The target is a DUF3168 domain-containing protein from Parapedobacter, or possibly one domain of it: MRTTLDITEILYGLVNVPEVTAIISGSTYRDERPENSAVQDVVCTSTTVDNEPFQEGVGYVNIHDPGTMPNHVWFKTVTGIIVPILKSHYVRNDYSLLVTNAAGPIKQEKQQGYFMSIRVRLKLYYNN

The starting binder is a 112-residue nanobody: EVQLVESGGGLVQAGGSLRLSCVASGINPNLDAAAWYRQPPGNERDWVATITEDQTFYADSVKGRFTVSRDNAKNTLYLQMNSLEPEDTATYYCWDILRDIWGQGTLVTVSS

Structure prediction before any mutation:
């Protein structure tokens, strides 16, 4: 059985790669990063909303920078690495993935920093 | 429109060195964020090195042997490859990250 947890695992596996982890000062995470993190992190999440029978879901790859100003070049560089990775996997044997939106940088309200959010739609296929 | 052209590939013996170049041409051809990738025969492209405004990053397999650099006046990206091994045999591509543009590649063959 496939769930929204599989979406998070797929996204994490796609972005937890050397070319991404090398350029961020923090880490890649499933679901959430440490509270008030003062480093650059990438967070993979999914929604629990989608109902069967389609086995469809929405995921997010959120890119965080703790700076006091939006670092546009860094955000463009990191998204420029991540988006093609995601797009190269849009059709696989066990899932399809479509990048639907990339928004930001958005100022965080309660902590210092900015983030970008890459929204993806996945269809999960059952291999039986 | 910006174009990237790699050069400097060739045949070299193990332990040797090569310097690859990637020249960007066209309108405003600055290379503020760029990378080198390589594709070994019959395999997928692998990341080699990335250069940003102020930092460089390397894959573990090339750290200490390869150096990426940039000459902004010439809009040229370089990859200095030292202590080459047969496993470094691949077509090497430069990538303009911000424009999502790839060069055509230059072949490096490292013989034992």
């Amino acid at each position: 059985m496939r769930t929204t947890l599989d979406i998070t695992e797929i996204l994490y596996g796609l972005v937890n790669v050397p070319e991404v982890t090398a350029i961020i000062s923090g880490s890649t995470y499933r679901d959430e990063r440490p509270e008030n993190s003062a480093v650059q992190d990438v967070v993979c999440t999914s929604t629990t909303v989608d109902n069967e029978p389609f086995q469809e879901g929405v995921g997010y790859v959120n890119i965080h920078d703790p700076g006091t100003m939006p670092n546009h070049v860094w955000f463009k560089t990191v998204t420029g690495i991540i988006v093609p990775i995601l797009k190269s996997h849009y059709v696989r044997n066990d899932y399809s993935l479509l990048v639907t939106n990339a928004a930001g940088p958005i100022k965080q309200e309660k902590q210092q920093g900015y983030f970008m959010s890459i929204r993806v739609r996945l269809k999960l296929y059952y291999n039986n | 429109e910006v174009q990237l052209v790699e050069s400097g590939g060739g045949l070299v013996q193990a332990g040797g060195s090569l310097r690859l170049s990637c020249v960007a041409s066209g309108i405003n051809p600055n290379l503020d964020a760029a990378a080198w990738y390589r594709q070994p025969p019959g395999n997928e492209r692998d990341w080699v090195a990335t250069i940003t405004e102020d930092q460089t990053f390397y894959a573990d397999s090339v750290k200490g042997r390869f150096t990426v650099s940039r000459d902004n006046a010439k809009n040229t990206l370089y990859l200095q490859m030292n202590s080459l091994e047969p496993e470094d045999t691949a077509t090497y591509y430069c990538w303009d990250i911000l424009r999502d543009i790839w060069g055509q590649g230059t072949l490096v063959t490292v013989s034992s």

Both chains are numbered sequentially, not by an antibody scheme. The site is a helical surface formed by target residues P18, E19, A22 and I23 together with V73, K76, T77, G80, I81 and P84. At the start, the nanobody's framework residue W47 lies against target P18, E19 and A22, with F57 of CDR2 nearby on A22 and I23. A33 of CDR1 and W95, I97 and L98 of CDR3 cover the stretch from target K76 to P84.

All structures and binding changes here are computed by a model, and none is measured. Each trial mutates the template, meaning the best design so far, and is compared with it.

## Trial 1: A33S and E53D

A33 in CDR1 rests against target T77, while E53 in CDR2 only grazes target V73. With serine and aspartate in their places, predicted affinity rises, and the pair becomes part of the template.

S33 keeps the packing and adds a hydrogen bond to T77, D53 brushes target N71, and the binder's unchanged T52 also forms a hydrogen bond to T77. Better pairing of the target's threonine is a plausible explanation, although the gain belongs to the two mutations together.

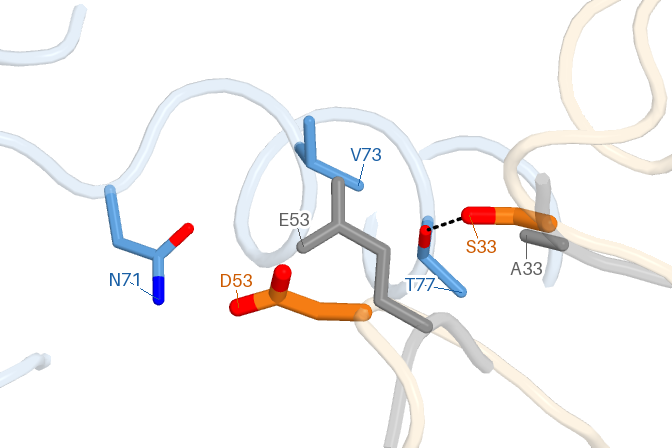
A33S and E53D beside target N71, V73 and T77, with old side chains in gray, new ones in orange and target residues in blue. These views use one predicted model apiece and draw its polar contacts as dashes; the description keeps to bonds found in a majority of the models.

## Trial 2: D53E

D53, lightly touching target N71, goes back to glutamate while S33 stays. The variant ranks worse, so the template keeps aspartate.

E53 again only skims target V73, and the hydrogen bond from binder T52 to target T77 disappears. The two acids differ by a single methylene, and in this setting the shorter one may help the loop hold T52 in position.

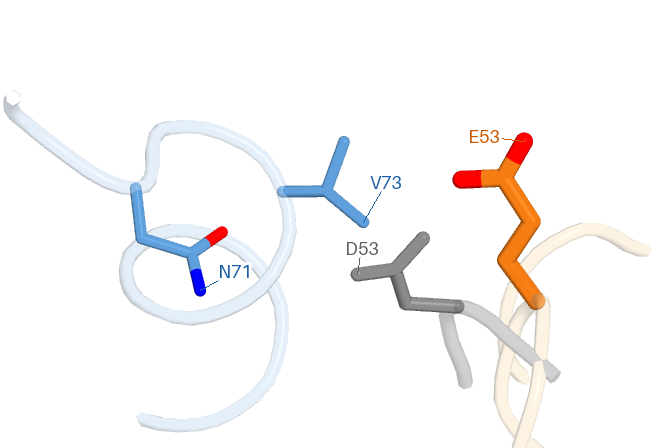
D53E with target N71 and V73.

## Trial 3: T52V and Q55K

Both positions lie in CDR2. T52 packs against target T77 and hydrogen-bonds to it, whereas Q55 has no lasting contact with the target. Predicted affinity increases, and both mutations are carried forward.

V52 still leans on T77, though without the hydrogen bond, and K55 stays clear of the target. Valine has nearly the shape of threonine, with a methyl in place of the hydroxyl, so nonpolar packing may be enough here. The contacts do not explain the gain, and neither mutation can be credited alone.

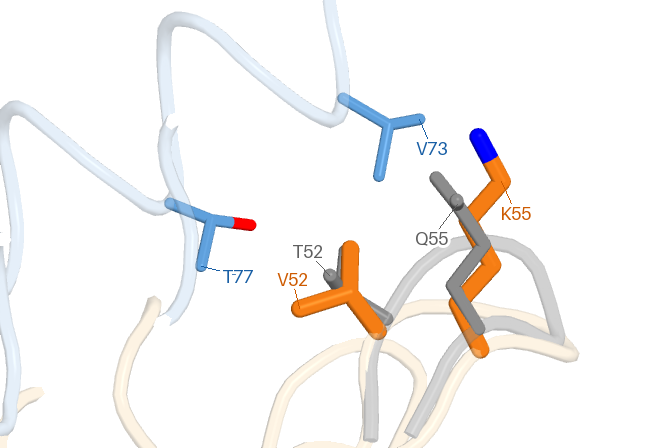
T52V and Q55K with target V73 and T77.

## Trial 4: I97Q and L98A

In CDR3, I97 sits across target T77, G80 and I81, and its neighbor L98 lies against target K76. The double mutant is expected to be a much weaker binder and is set aside.

The model cannot place it on the target with confidence. Glutamine puts a polar amide where a hydrocarbon was packed, and alanine removes most of the leucine side chain. Either could be costly.

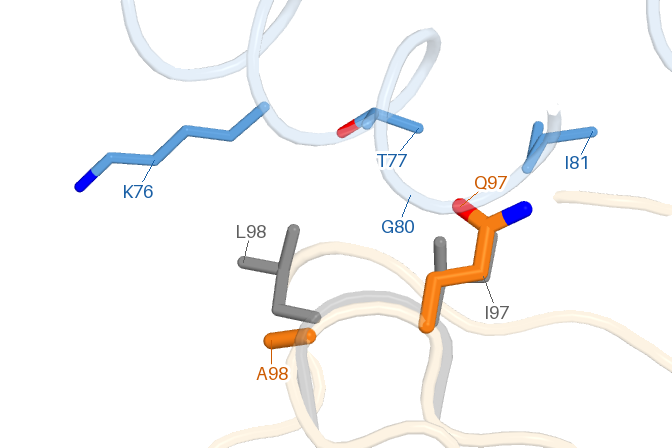
I97Q and L98A laid onto the template's pose, with target K76, T77, G80 and I81.

## Trial 5: F57I and L98F

F57 in CDR2 covers target A22 and I23, and L98 meets target K76. One position gives up an aromatic ring and the other acquires one. Predicted affinity falls sharply, and the template is unchanged.

No reliable binding arrangement emerges. Both replacements are hydrophobic, which suggests that shape matters as well as nonpolar character, but this trial cannot apportion the loss.

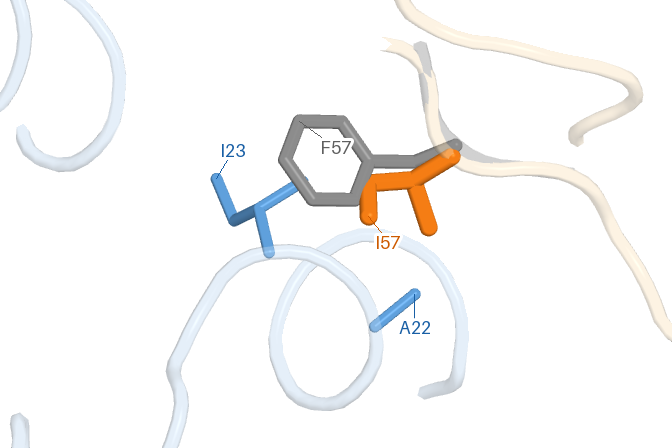
F57I laid onto the template's pose, with target A22 and I23.

## Trial 6: W95Y

W95 of CDR3, which rests on target I81 in the template, is exchanged for another aromatic residue. This variant ranks far worse, and tryptophan stays.

Y95 makes only glancing contact with target G80 and P84, and binder V52 loses its packing against target T77. Tyrosine's single ring probably cannot fill the space of the broader indole. The change at V52 suggests that the disturbance spreads beyond CDR3.

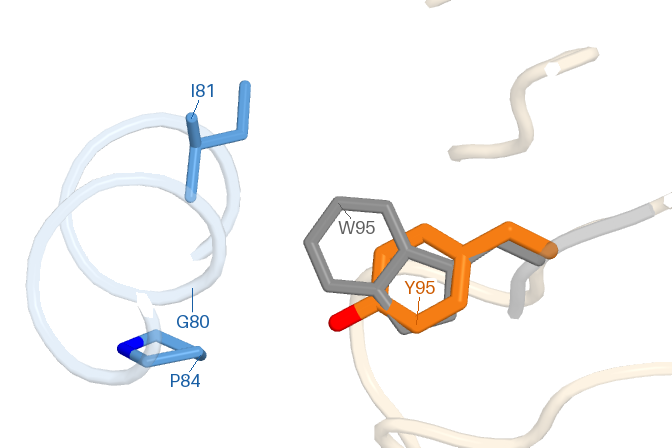
W95Y with target G80, I81 and P84.

## Trial 7: I97A

Alanine replaces I97, the side chain spanning target T77, G80 and I81. There is a large decrease in predicted affinity, so the mutation is dropped.

A97 reaches only T77. Binder T50 now meets target I23 and binder W95 meets target G80, but these additions do not compensate. Glycine leaves an open spot on a helix, and isoleucine likely supplies the bulk to cover G80 and reach I81.

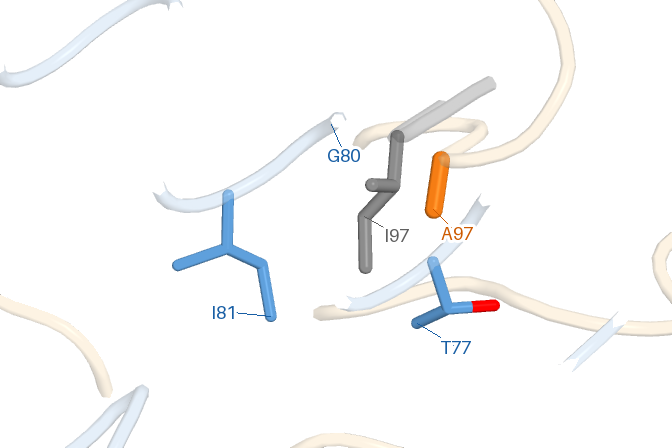
I97A with target T77, G80 and I81.

## Trial 8: F57I

This time F57, lying over target A22 and I23, is mutated on its own. Predicted affinity falls, and the template retains phenylalanine.

I57 packs against the same target residues, so the contacts alone do not account for the loss. A flat ring may cover this nonpolar patch more fully than a smaller, branched chain. The setback is milder than in trial 5, pointing to an added cost from L98F there.

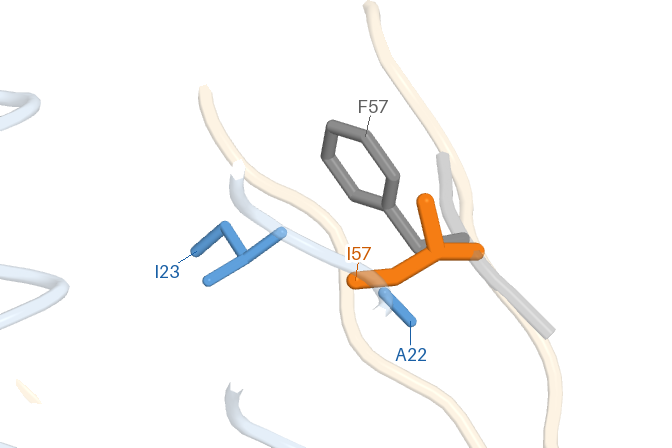
F57I with target A22 and I23.

## Trial 9: S33L and W95S

S33 packs on and hydrogen-bonds to target T77, while W95 contacts target I81. The mutations enlarge the first side chain and shrink the second. The result ranks far worse and is not kept.

The nanobody docks differently, with L33 just brushing target K76 and G80 and S95 making no consistent contact. Leucine cannot form serine's side-chain hydrogen bond and may crowd T77, while losing the indole probably leaves a gap. The two effects cannot be separated here.

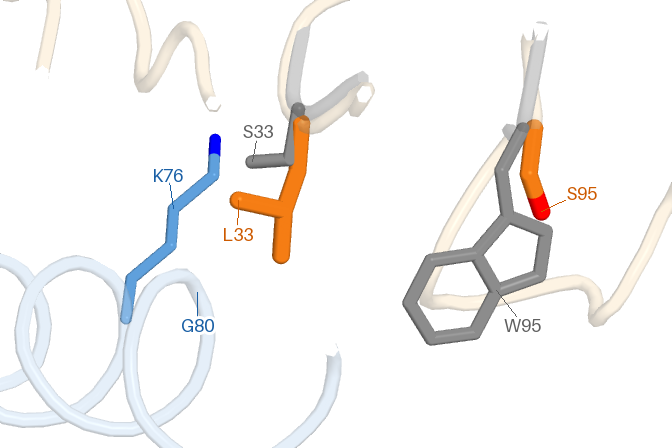
S33L and W95S near target K76 and G80, with the template laid onto the variant's pose.

## Trial 10: F57R and D100N

F57 contacts target A22 and I23, and D100 in CDR3 barely reaches target P84. Predicted affinity decreases steeply, leaving the template as it is.

The position of this variant on the target is uncertain. Arginine brings a charge to a nonpolar patch and is the more obvious suspect, but removing the charge of D100 could also contribute.

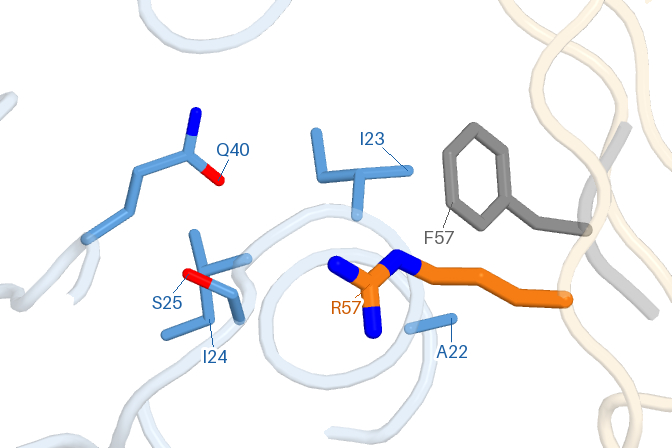
F57R with target A22, I23, I24, S25 and Q40.

## Trial 11: D53E

The mutation from trial 2 returns, now in a template carrying V52 and K55, where D53 lightly touches target V73. The variant is expected to be a stronger binder and becomes the new template.

E53 now packs against V73, plausibly using its extra methylene. In trial 2, glutamate came with the loss of a hydrogen bond from binder T52, but V52 has no such bond to lose. That may explain the reversal, although K55 is also new. A mutation's value can depend on its neighbors.

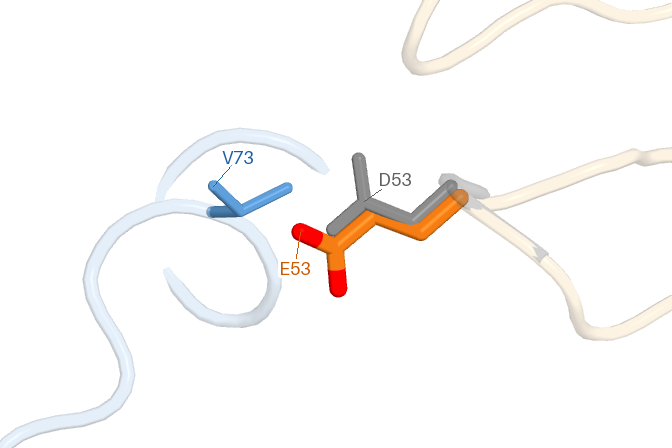
D53E with target V73.

## Trial 12: W95S and I97Y

In the current template, W95 lies against target I81 and P84, and I97 against target T77, G80 and I81. These mutations move the aromatic ring from position 95 to 97. Predicted affinity falls a long way, and neither is adopted.

The binder takes up another pose. S95 has no stable contact, while Y97 packs against target G80, V83 and P84 and makes a backbone hydrogen bond with target K87. These new contacts apparently cannot replace the original fit around T77 and I81.

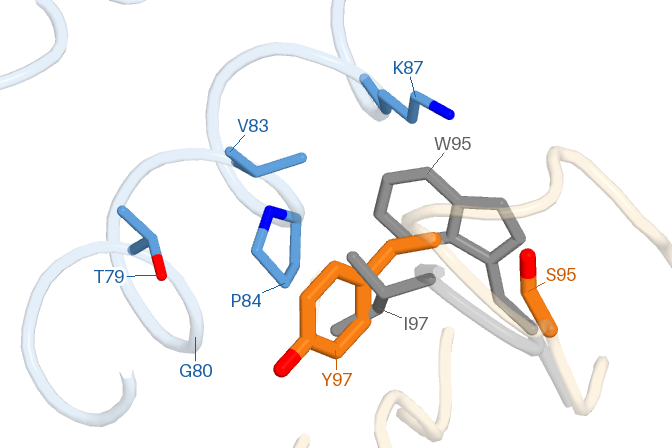
W95S and I97Y near target G80, V83, P84 and K87, with the template laid onto the variant's pose.

## Trial 13: I97L

I97, over target T77, G80 and I81, is replaced by its isomer leucine. The design ranks far worse, so isoleucine remains.

The model no longer settles on a convincing complex. Size and hydrophobicity are essentially unchanged, but leucine branches one carbon farther from the backbone. Isoleucine's particular shape therefore seems important, either for fitting the helix or for supporting the CDR3 conformation.

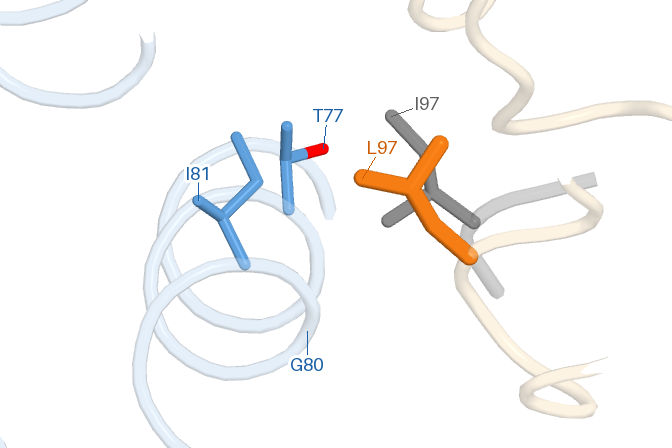
I97L with target T77, G80 and I81.

## Trial 14: F57A and L98D

F57 lies on target A22 and I23, and L98 on target K76. The pair gives a large decrease in predicted affinity and is discarded.

The variant has no dependable modelled pose. Alanine removes the ring and aspartate replaces hydrocarbon with charge, so packing is probably lost on both parts of the site at once.

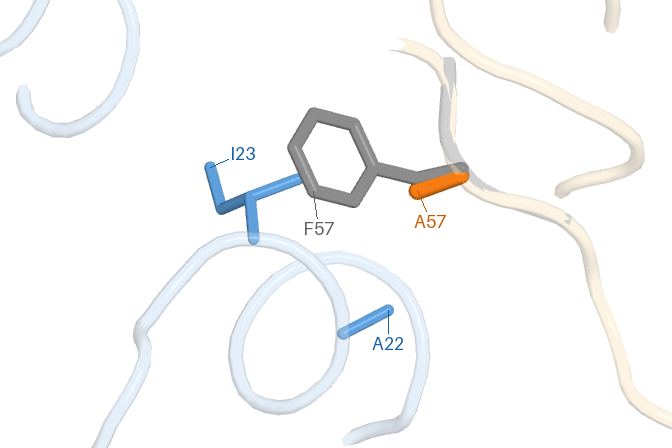
F57A laid onto the template's pose, with target A22 and I23.

## Trial 15: L98F

L98, the contact for target K76, now becomes phenylalanine without any accompanying mutation. A much weaker binder is expected, and leucine is retained.

Here too the docking is uncertain. Lysine has a long hydrocarbon stem that leucine can lie against, and a larger, rigid ring may not fit the same space. This mutation alone is enough to produce a large loss like that in trial 5.

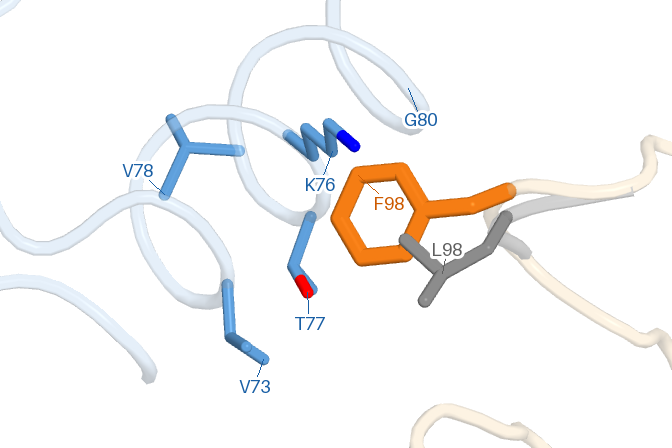
L98F laid onto the template's pose, with target V73, K76, T77, V78 and G80.

## Trial 16: I97S

Serine takes the place of I97 at target T77, G80 and I81. Predicted affinity decreases greatly, and the template stands.

S97 manages only a faint touch on G80. Although serine pairs with T77 from position 33, it forms no such bond from here. Together with the alanine and leucine results, this suggests that position 97 needs both nonpolar bulk and a specific shape.

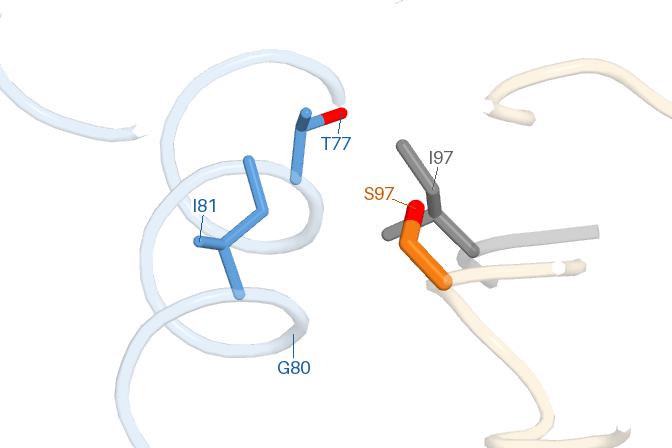
I97S with target T77, G80 and I81.

## Trial 17: L98D

Aspartate alone replaces L98, putting a negative charge at the position that contacts the positively charged target K76. The variant ranks far worse and is not carried forward.

No trustworthy pose is found, so there is no evidence of a salt bridge. Leucine probably fits against the lysine's stem, where a short acid would pack poorly and be costly to remove from water. An opposite charge nearby does not guarantee a useful pairing.

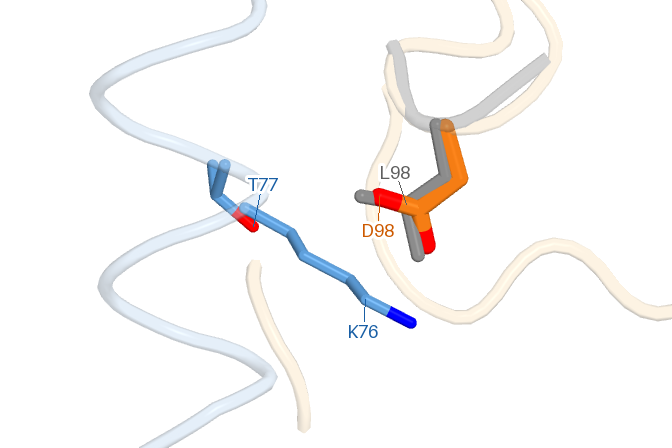
L98D laid onto the template's pose, with target K76 and T77.

## Trial 18: S33R and V52I

S33 and V52 both pack against target T77, and S33 also hydrogen-bonds to it. Both side chains are enlarged. Predicted affinity falls markedly, and the template is kept.

The model is unsure where this variant sits. Crowding around T77 is a reasonable inference, especially from the long, charged arginine, but neither mutation is tested alone.

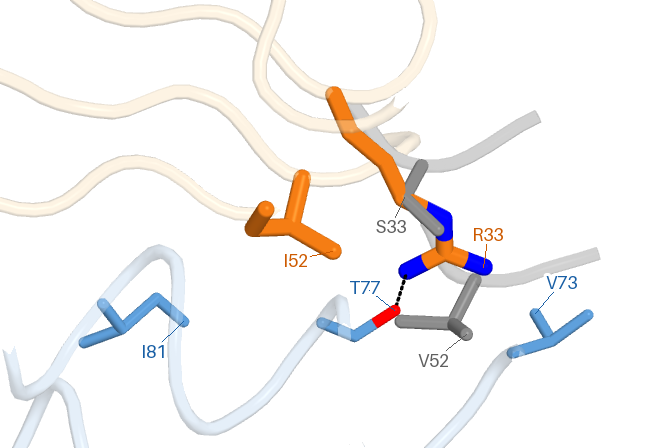
S33R and V52I with target V73, T77 and I81.

## The resulting design

The best design overall is the template from trial 11: EVQLVESGGGLVQAGGSLRLSCVASGINPNLDSAAWYRQPPGNERDWVATIVEDKTFYADSVKGRFTVSRDNAKNTLYLQMNSLEPEDTATYYCWDILRDIWGQGTLVTVSS

It differs from the start by A33S, T52V and Q55K, with position 53 back at glutamate. It ranks far better than the starting nanobody, and its interface is predicted with confidence.

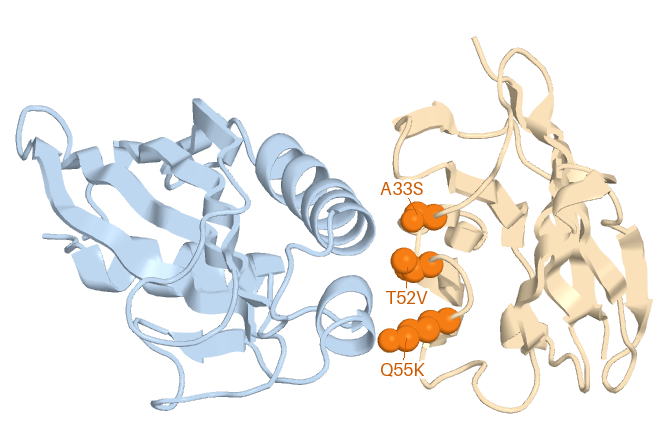
The final complex, with the target in pale blue, the binder in pale orange and side chains that differ from the start as orange spheres.

## What this target wants from a binder

The predictions favor a closely fitted, hydrophobic CDR3: the broad ring of W95 on target I81 and P84, the branched I97 across target T77, G80 and I81, and L98 against target K76. Every tested change to these binder positions brings a large predicted loss, including the conservative W95Y, I97L and L98F.

On the other part of the site, the predictions prefer phenylalanine to isoleucine at binder position 57, over target A22 and I23. Binder W47 covers target P18, E19 and A22, but its importance is untested.

Around target T77, the favored arrangement uses compact side chains, with S33 supplying a hydrogen bond and V52 nonpolar packing. Glutamate at 53, against target V73, is preferred once V52 and K55 are present, though K55 has no direct contact and no demonstrated benefit of its own.

The predictions argue against shrinking or reshaping the CDR3 contacts and against substituting polar or charged groups for them, even opposite target K76. Bulky residues at binder position 33 also look unpromising, although they appear only alongside other mutations.